# Fitting a minibinder to a bacterial nucleotidyltransferase domain

A binder at this site has to cover exposed hydrophobic side chains while accommodating the charged and polar groups around them. Burying phenylalanine or methionine is generally favorable, but taking water away from a neighboring lysine or glutamate is costly unless the binder offers a partner in return. The surface belongs to a bacterial polymerase beta nucleotidyltransferase domain-containing protein, and the binder is a helical miniprotein of 85 residues.

Target sequence: MAIDVTTLPEVARRVVAEIKEHPKVFAIFLFGSWARGEQMPISDVDIAVLLDNPNKSDEADIGSMYSPTVDVVLFHRLPIRIQFQVLKEGQPLFVRDEEKLKEVTFQVMRQYHEMEWFYRRYFEEVLR

Starting binder sequence: MILRELLEKFYNSKDENEKKEILYEMYKELTKEVKKMISSKHPISYNFYKTAFSILEKSKEFSIEKKASFYEGLIKLLEEDYENQ

Structure prediction before any mutation:
Amino acid sequence: MAIDVTTLPEVARRVVAEIKEHPKVFAIFLFGSWARGEQMPISDVDIAVLLDNPNKSDEADIGSMYSPTVDVVLFHRLPIRIQFQVLKEGQPLFVRDEEKLKEVTFQVMRQYHEMEWFYRRYFEEVLR
Amino acid sequence: MILRELLEKFYNSKDENEKKEILYEMYKELTKEVKKMISSKHPISYNFYKTAFSILEKSKEFSIEKKASFYEGLIKLLEEDYENQ
Repeated sequence: MAIDVTTLPEVARRVVAEIKEHPKVFAIFLFGSWARGEQMPISDVDIAVLLDNPNKSDEADIGSMYSPTVDVVLFHRLPIRIQFQVLKEGQPLFVRDEEKLKEVTFQVMRQYHEMEWFYRRYFEEVLR
Repeated sequence: MILRELLEKFYNSKDENEKKEILYEMYKELTKEVKKMISSKHPISYNFYKTAFSILEKSKEFSIEKKASFYEGLIKLLEEDYENQ
């Protein structure tokens, strides 16, 4: 069940509203303490933005939409472990393209588990 | 867990038809376990498991290699979540 955007601070709601107007944005996720229900009143709101085939200008546009209390990150720039964490434990605030979100989720799951398998085998063999 | 046993059987199998049968058994067990995660109302991963279930339903169209990769990843994820309960 998606978190209702109206429960976020006013400034976070404004940031989300601005971001979702960008034509290449296909999803916006809440993550971090607010997504886990562990926020303090002064906690920053962490927002991950999923973009469809962005160029540098698109990235700059979205990256500039933060505020002092709302952190905006580009999902595709996050390390794979964090991308997986956003999808697994984050909450969707906006989804324009559900099929693309499914495809991204599949690819992130695959990459995350391939990375975890590789590292576990490598450490087991190296640390003998 | 039955899924761990199926995964081990899959990688030990030398017969393509047997591998396909094992993948189908994995699909059935995964469907059951993912539905449990959705119905348990676990607030942290509820939306993720709804998405995973949607992918799982489409996985019937995947190649053997794509199925194996996805099912293995999902099995390990379920194991992690059960261990954290």

All structures and binding effects here are inferred by computation, and none is measured.

The starting binder meets the target through helices 3 and 4 and nearby loops. Each variant makes one substitution in the reference, meaning the best binder so far, and is compared with it. The starting design is the first reference.

## F48Y

In the F48Y variant, the bond with the target is predicted to be weaker than in the reference. F48, on binder helix 3, nestles among the target's F84, L87, K88 and M109. Tyrosine keeps the ring but adds a hydroxyl, which may be hard to accommodate in such nonpolar surroundings. The variant has no reliably modelled position on the target, so its contacts are unknown. F48 stays.

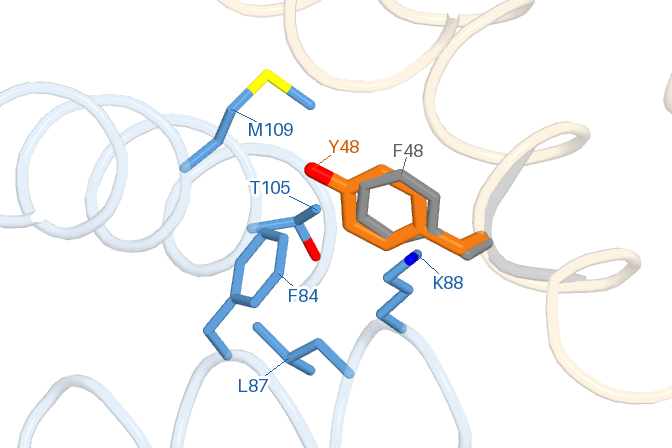
F48Y, with the old side chain in gray, the new one in orange, and target residues F84, L87, K88, T105 and M109 in blue. Only one of the repeated predictions is pictured each time, with dashes for its possible hydrogen bonds; only those that persist from model to model count as bonds in the text.

## F70L

For F70L, predicted binding to the target is lower. F70, on binder helix 4, rests against the target's F106 and M109. Leucine is also hydrophobic, but it is smaller and lacks a flat aromatic face, so it probably covers these residues less well. The variant's placement is too uncertain to check this, and F70 is retained.

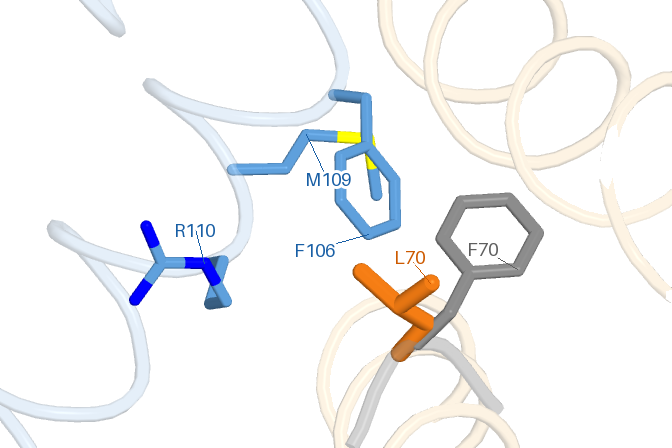
F70L, overlaid on the reference pose, with target residues F106, M109 and R110.

## S45W

In silico, the S45W variant's affinity declines relative to the reference. S45, in the binder loop before helix 3, hydrogen-bonds to the target's K88. Tryptophan replaces its hydroxyl with a bulky double ring, plausibly sacrificing the bond and crowding the loop. No dependable complex emerges, and serine stays.

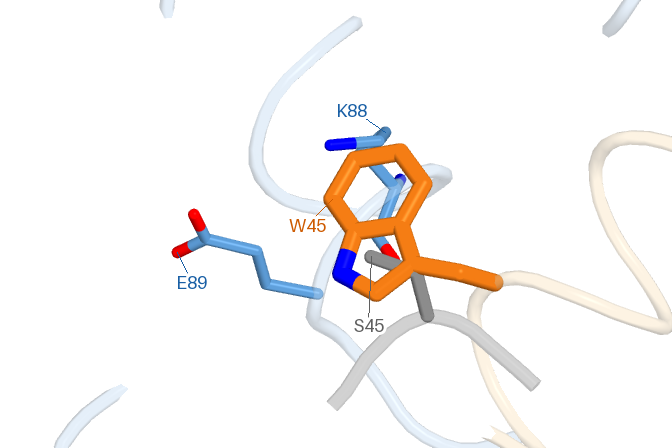
S45W, overlaid on the reference pose, with target residues K88 and E89.

## N47V

The N47V variant is expected to hold the target more weakly than the reference does. N47, on binder helix 3, hydrogen-bonds to the target's Q91 and lies against its P92. Valine has no polar side-chain group, and it branches close to the backbone, which helices tend to disfavor. Either could matter, but the variant's binding geometry is unresolved. N47 remains.

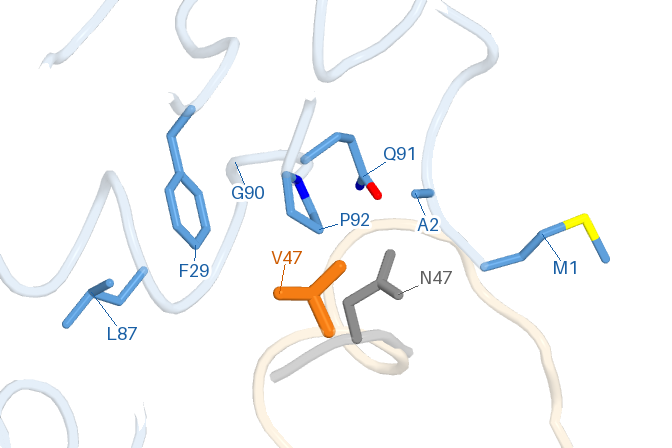
N47V, overlaid on the reference pose, with target residues including L87, G90, Q91 and P92.

## F62V

For F62V, computed binding is lower. F62 sits in the loop between binder helices 3 and 4 and touches the target's F106. The much shorter valine may fail to reach that ring, although the variant cannot be positioned reliably enough to tell. The reference is unchanged.

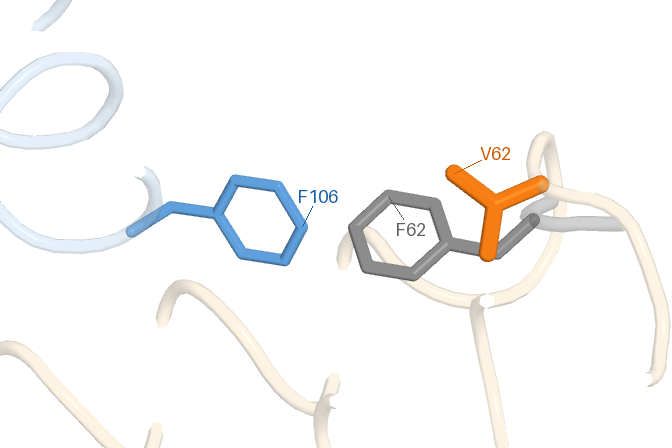
F62V, overlaid on the reference pose, with target residue F106.

## F62I

In silico, affinity also declines with F62I. Isoleucine offers one more carbon than valine in place of the ring that meets the target's F106, and again there is no trustworthy model of the complex. Together, these variants suggest that in the starting design a branched aliphatic side chain is a poor stand-in for phenylalanine, whether in touching the target or shaping the loop. F62 is kept.

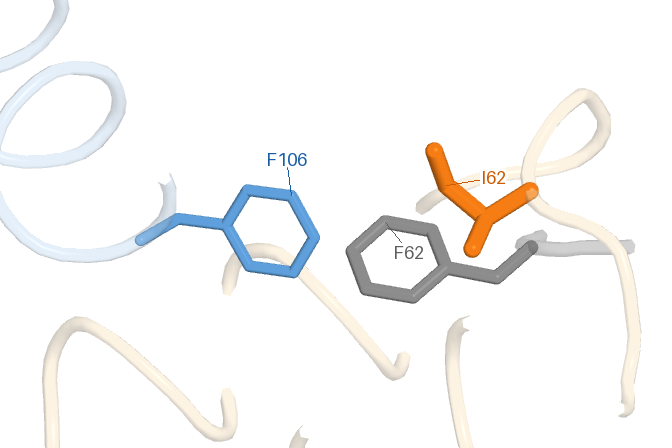
F62I, overlaid on the reference pose, with target residue F106.

## G73A

In the G73A variant, the bond with the target is predicted to be stronger than in the reference. G73, on binder helix 4, makes a backbone hydrogen bond to the target's H113, whereas A73 packs against both M109 and H113 of the target. The added methyl probably fills a small gap, and alanine also favors a helix more than glycine does.

Elsewhere, binder S45 gains a hydrogen bond to the backbone of target K88. Binder F62 loses touch with target F106, so that contact appears dispensable in this setting. The G73A variant becomes the reference.

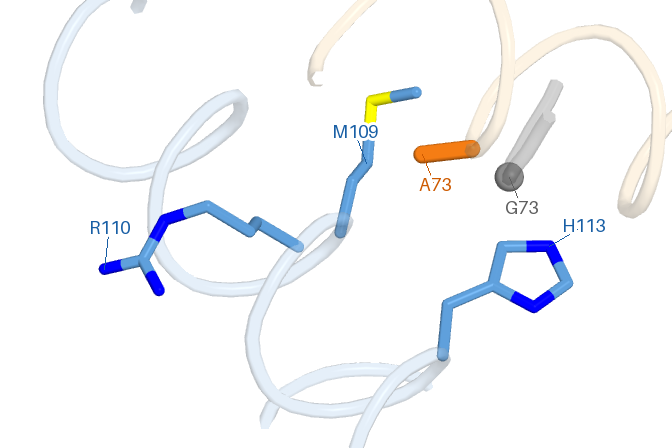
G73A with target residues M109, R110 and H113.

## S69I

For S69I, predicted binding is much higher. S69, a turn away from A73 on binder helix 4, only grazes the target's R110, while I69 packs against it. Arginine carries its charge at the end of a hydrocarbon stem, so it offers packing surface as well as polar groups. The larger side chain plausibly reaches surface that serine cannot. S69I joins G73A in the reference.

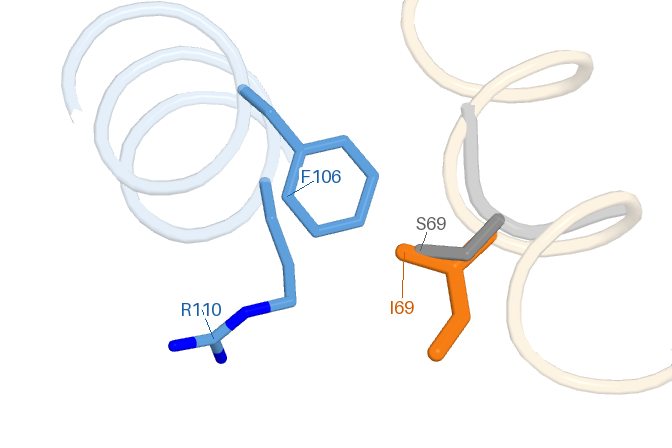
S69I with target residues F106 and R110.

## N47M

In silico, the N47M variant's affinity falls far below that of the reference. Here binder N47 touches the target's P92 without its earlier hydrogen bond to target Q91, and methionine keeps the P92 contact. A hydrogen bond between binder E72 and target H113 disappears elsewhere, which may signal a shift in how the binder sits. The local contacts do not explain so large a drop. N47 stays.

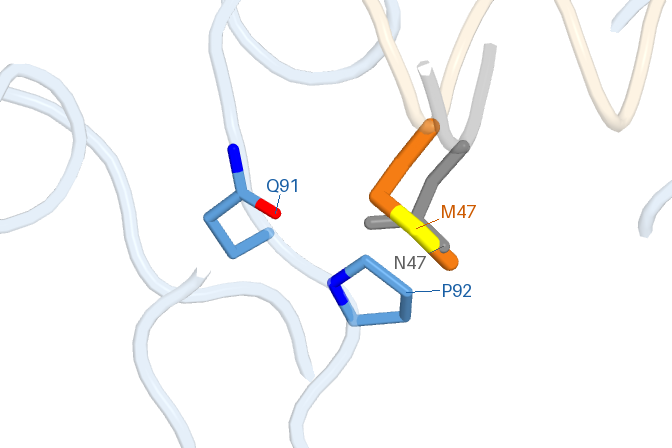
N47M with target residues Q91 and P92.

## I44N

In the I44N variant, the modelled bond with the target is far weaker than in the reference. Both side chains at this binder loop position lie against the target's E89, but with asparagine, the neighboring binder residue S45 loses its hydrogen bond to the backbone of target K88. Isoleucine's nonpolar bulk may help seat the loop where that bond can form. I44 is retained.

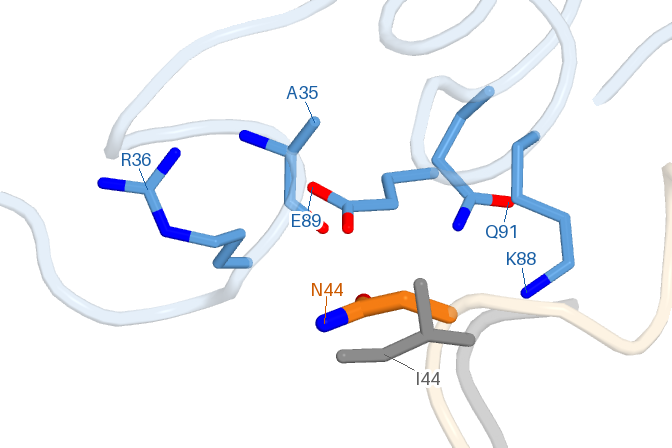
I44N with target residues A35, R36, K88, E89 and Q91.

## F48M

For F48M, computed binding is much lower. In the current reference, binder F48 contacts the target's F84, L87, K88, T105 and M109. Methionine is hydrophobic but slender and flexible, and the variant has no well-defined placement. Taken with F48Y, this suggests that the pocket prefers a side chain that is both broad and nonpolar. F48 stays.

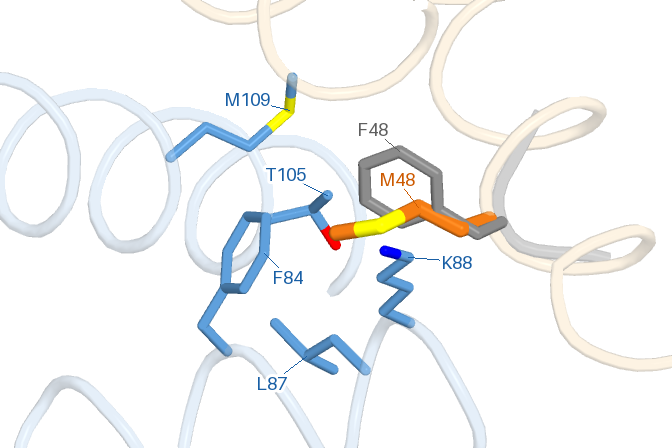
F48M with target residues F84, L87, K88, T105 and M109.

## L74R

In silico, affinity drops sharply with L74R. L74, on binder helix 4, lies against the target's M109. Arginine would bring a long, charged group into this hydrophobic contact, where it would probably lose water without gaining a partner. The prediction leaves its actual contacts unsettled, and leucine is kept.

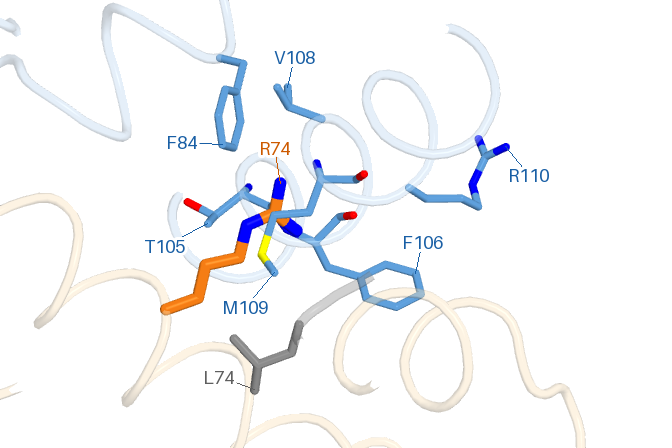
L74R, overlaid on the reference pose, with target residues including F84, T105, F106 and M109.

## F70Y

The F70Y variant is predicted to hold the target far more weakly than the reference does. Binder F70 still rests on the target's F106 and M109, and adding a hydroxyl leaves no credible bound arrangement. Since leucine also fares worse, the position seems to favor a full aromatic ring without a polar tip. F70 remains.

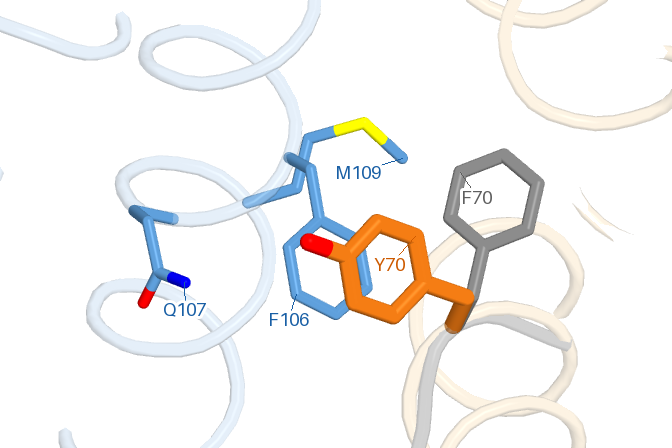
F70Y, overlaid on the reference pose, with target residues F106, Q107 and M109.

## K66Y

For K66Y, expected binding is much lower. K66, on binder helix 4, leans on the target's F106. Lysine can lay its flexible chain along an aromatic ring while keeping its charge in water, and a rigid tyrosine may not fit the same space. Without a reliable structure for the variant, that explanation is tentative. K66 stays.

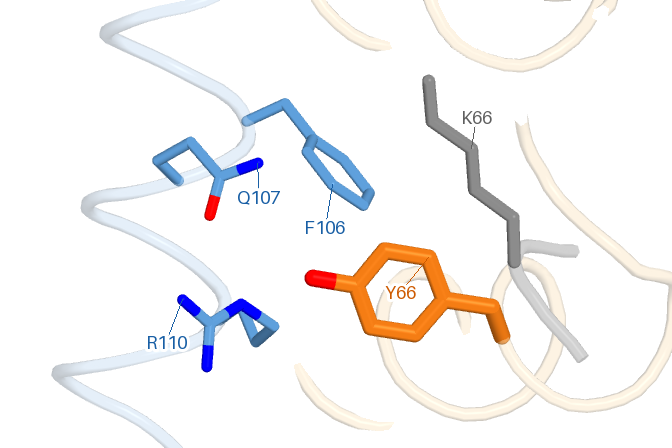
K66Y, overlaid on the reference pose, with target residues F106, Q107 and R110.

## L77T

In silico, the L77T variant's affinity improves over the reference. L77, on binder helix 4, touches the target's F84. T77 instead packs against target K88 and hydrogen-bonds to target H113, with both a backbone and a side-chain bond.

The changes spread along the helix. Binder E80 gains packing and a hydrogen bond with target Y112, while binder E72 and A73 give up their contacts with target H113. The smaller, polar threonine may let this end of the helix settle into a better set of interactions. L77T is carried forward with G73A and S69I.

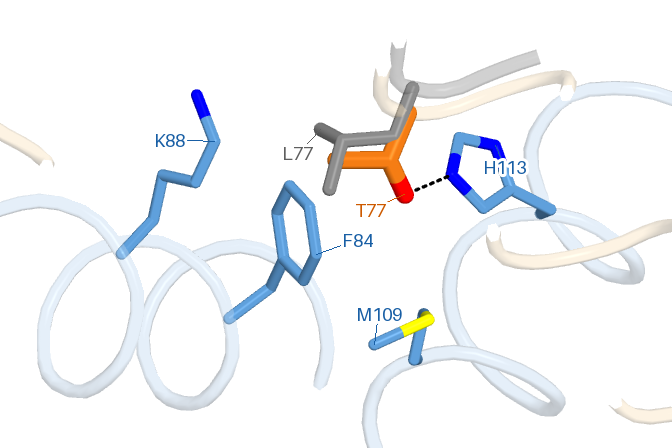
L77T with target residues F84, K88, M109 and H113.

## N47Y

In the N47Y variant, the predicted bond with the target is about as strong as in the reference. Binder N47 once again hydrogen-bonds to target Q91 in this reference and touches target P92. Tyrosine gives up the bond but spreads across the target's M1, I3, Q91 and P92, while binder I44 loses contact with target R36.

The wider packing may offset these losses in a way that valine and methionine cannot, although each is compared with a different reference. With no clear gain, N47 stays.

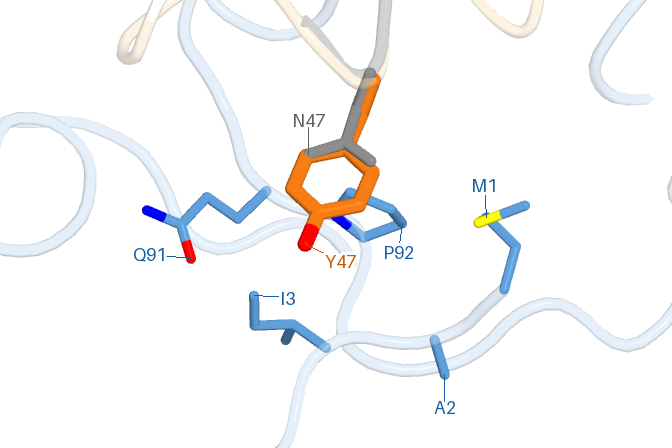
N47Y with target residues M1, A2, I3, Q91 and P92.

## F48Y revisited

For F48Y in the current reference, computed binding is much lower. This time the new contacts can be read: binder Y48 still meets the target's F84, K88 and M109, but loses the contacts that phenylalanine makes with target L87 and T105.

Binder I44 also parts from target R36, binder T77 loses its backbone hydrogen bond to target H113, and binder E80 loses its hydrogen bond to target Y112. The hydroxyl plausibly keeps the ring from seating fully, disturbing both ends of the interface. F48 is retained.

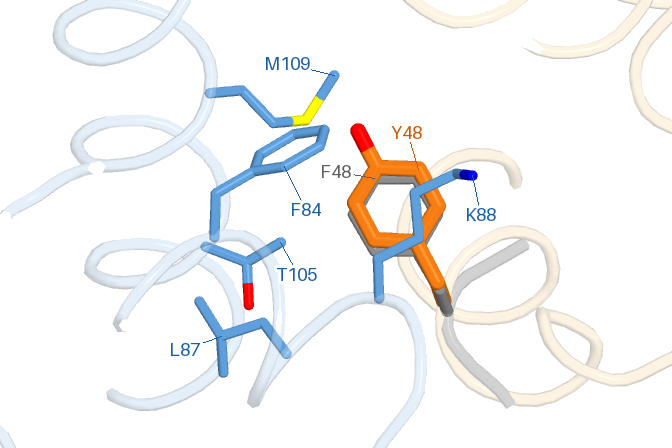
F48Y with target residues F84, L87, K88, T105 and M109.

## I69E

In silico, the I69E variant's affinity is on par with the reference. Binder I69 now contacts the target's F106 and R110, and glutamate does the same. Binder A73 gains contact with target R110, while binder I44 loses target R36.

No salt bridge appears between the new glutamate and the arginine. Considering serine, isoleucine and glutamate together, the position seems to need enough reach to pack, with charge mattering less. I69 stays.

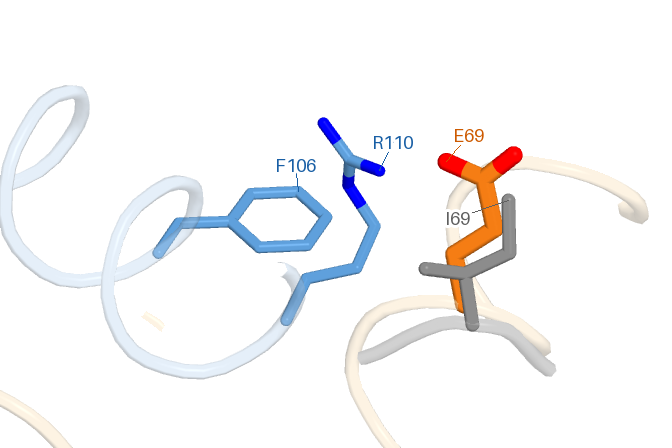
I69E with target residues F106 and R110.

## The final design

The best design overall carries G73A, S69I and L77T, all on helix 4. It is predicted to bind far better than the starting design, and its interface is modelled with confidence.

Final binder sequence: MILRELLEKFYNSKDENEKKEILYEMYKELTKEVKKMISSKHPISYNFYKTAFSILEKSKEFSIEKKAIFYEALIKTLEEDYENQ

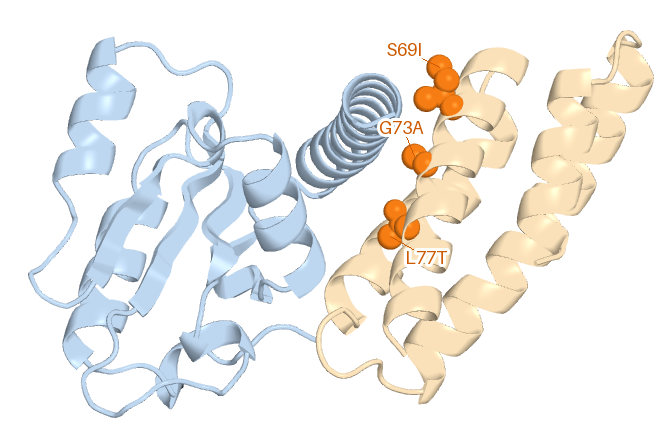
The whole final complex, with the target in pale blue, the binder in pale orange, and side chains that differ from the start as orange spheres.

## What this target wants from a binder

The predictions favor a closely fitted hydrophobic center. Binder F48 occupies the pocket formed by the target's F84, L87, K88, T105 and M109, binder F70 covers target F106 and M109, and binder L74 adds further packing on that methionine. Nearby on helix 4, they favor alanine over glycine at 73, threonine over leucine at 77, and a side chain at 69 that reaches target R110, as both isoleucine and glutamate do.

Around this center, the favored design pairs polar groups: binder S45 and D81 with target K88, binder K58 with target E99, binder T77 with target H113, and binder E80 with target Y112. No variant tests K58, E80 or D81 directly. Binder position 47 accepts asparagine or tyrosine, while I44, F62 and K66 are each preferred to the alternatives tried.

The predictions argue against adding a hydroxyl or removing the ring at binder positions 48 and 70, placing arginine at 74, putting bulky aromatics at 45 or 66, and using valine or methionine at 47. They favor preserving the shape and nonpolar character of the center while adjusting reach and hydrogen bonding along its edge.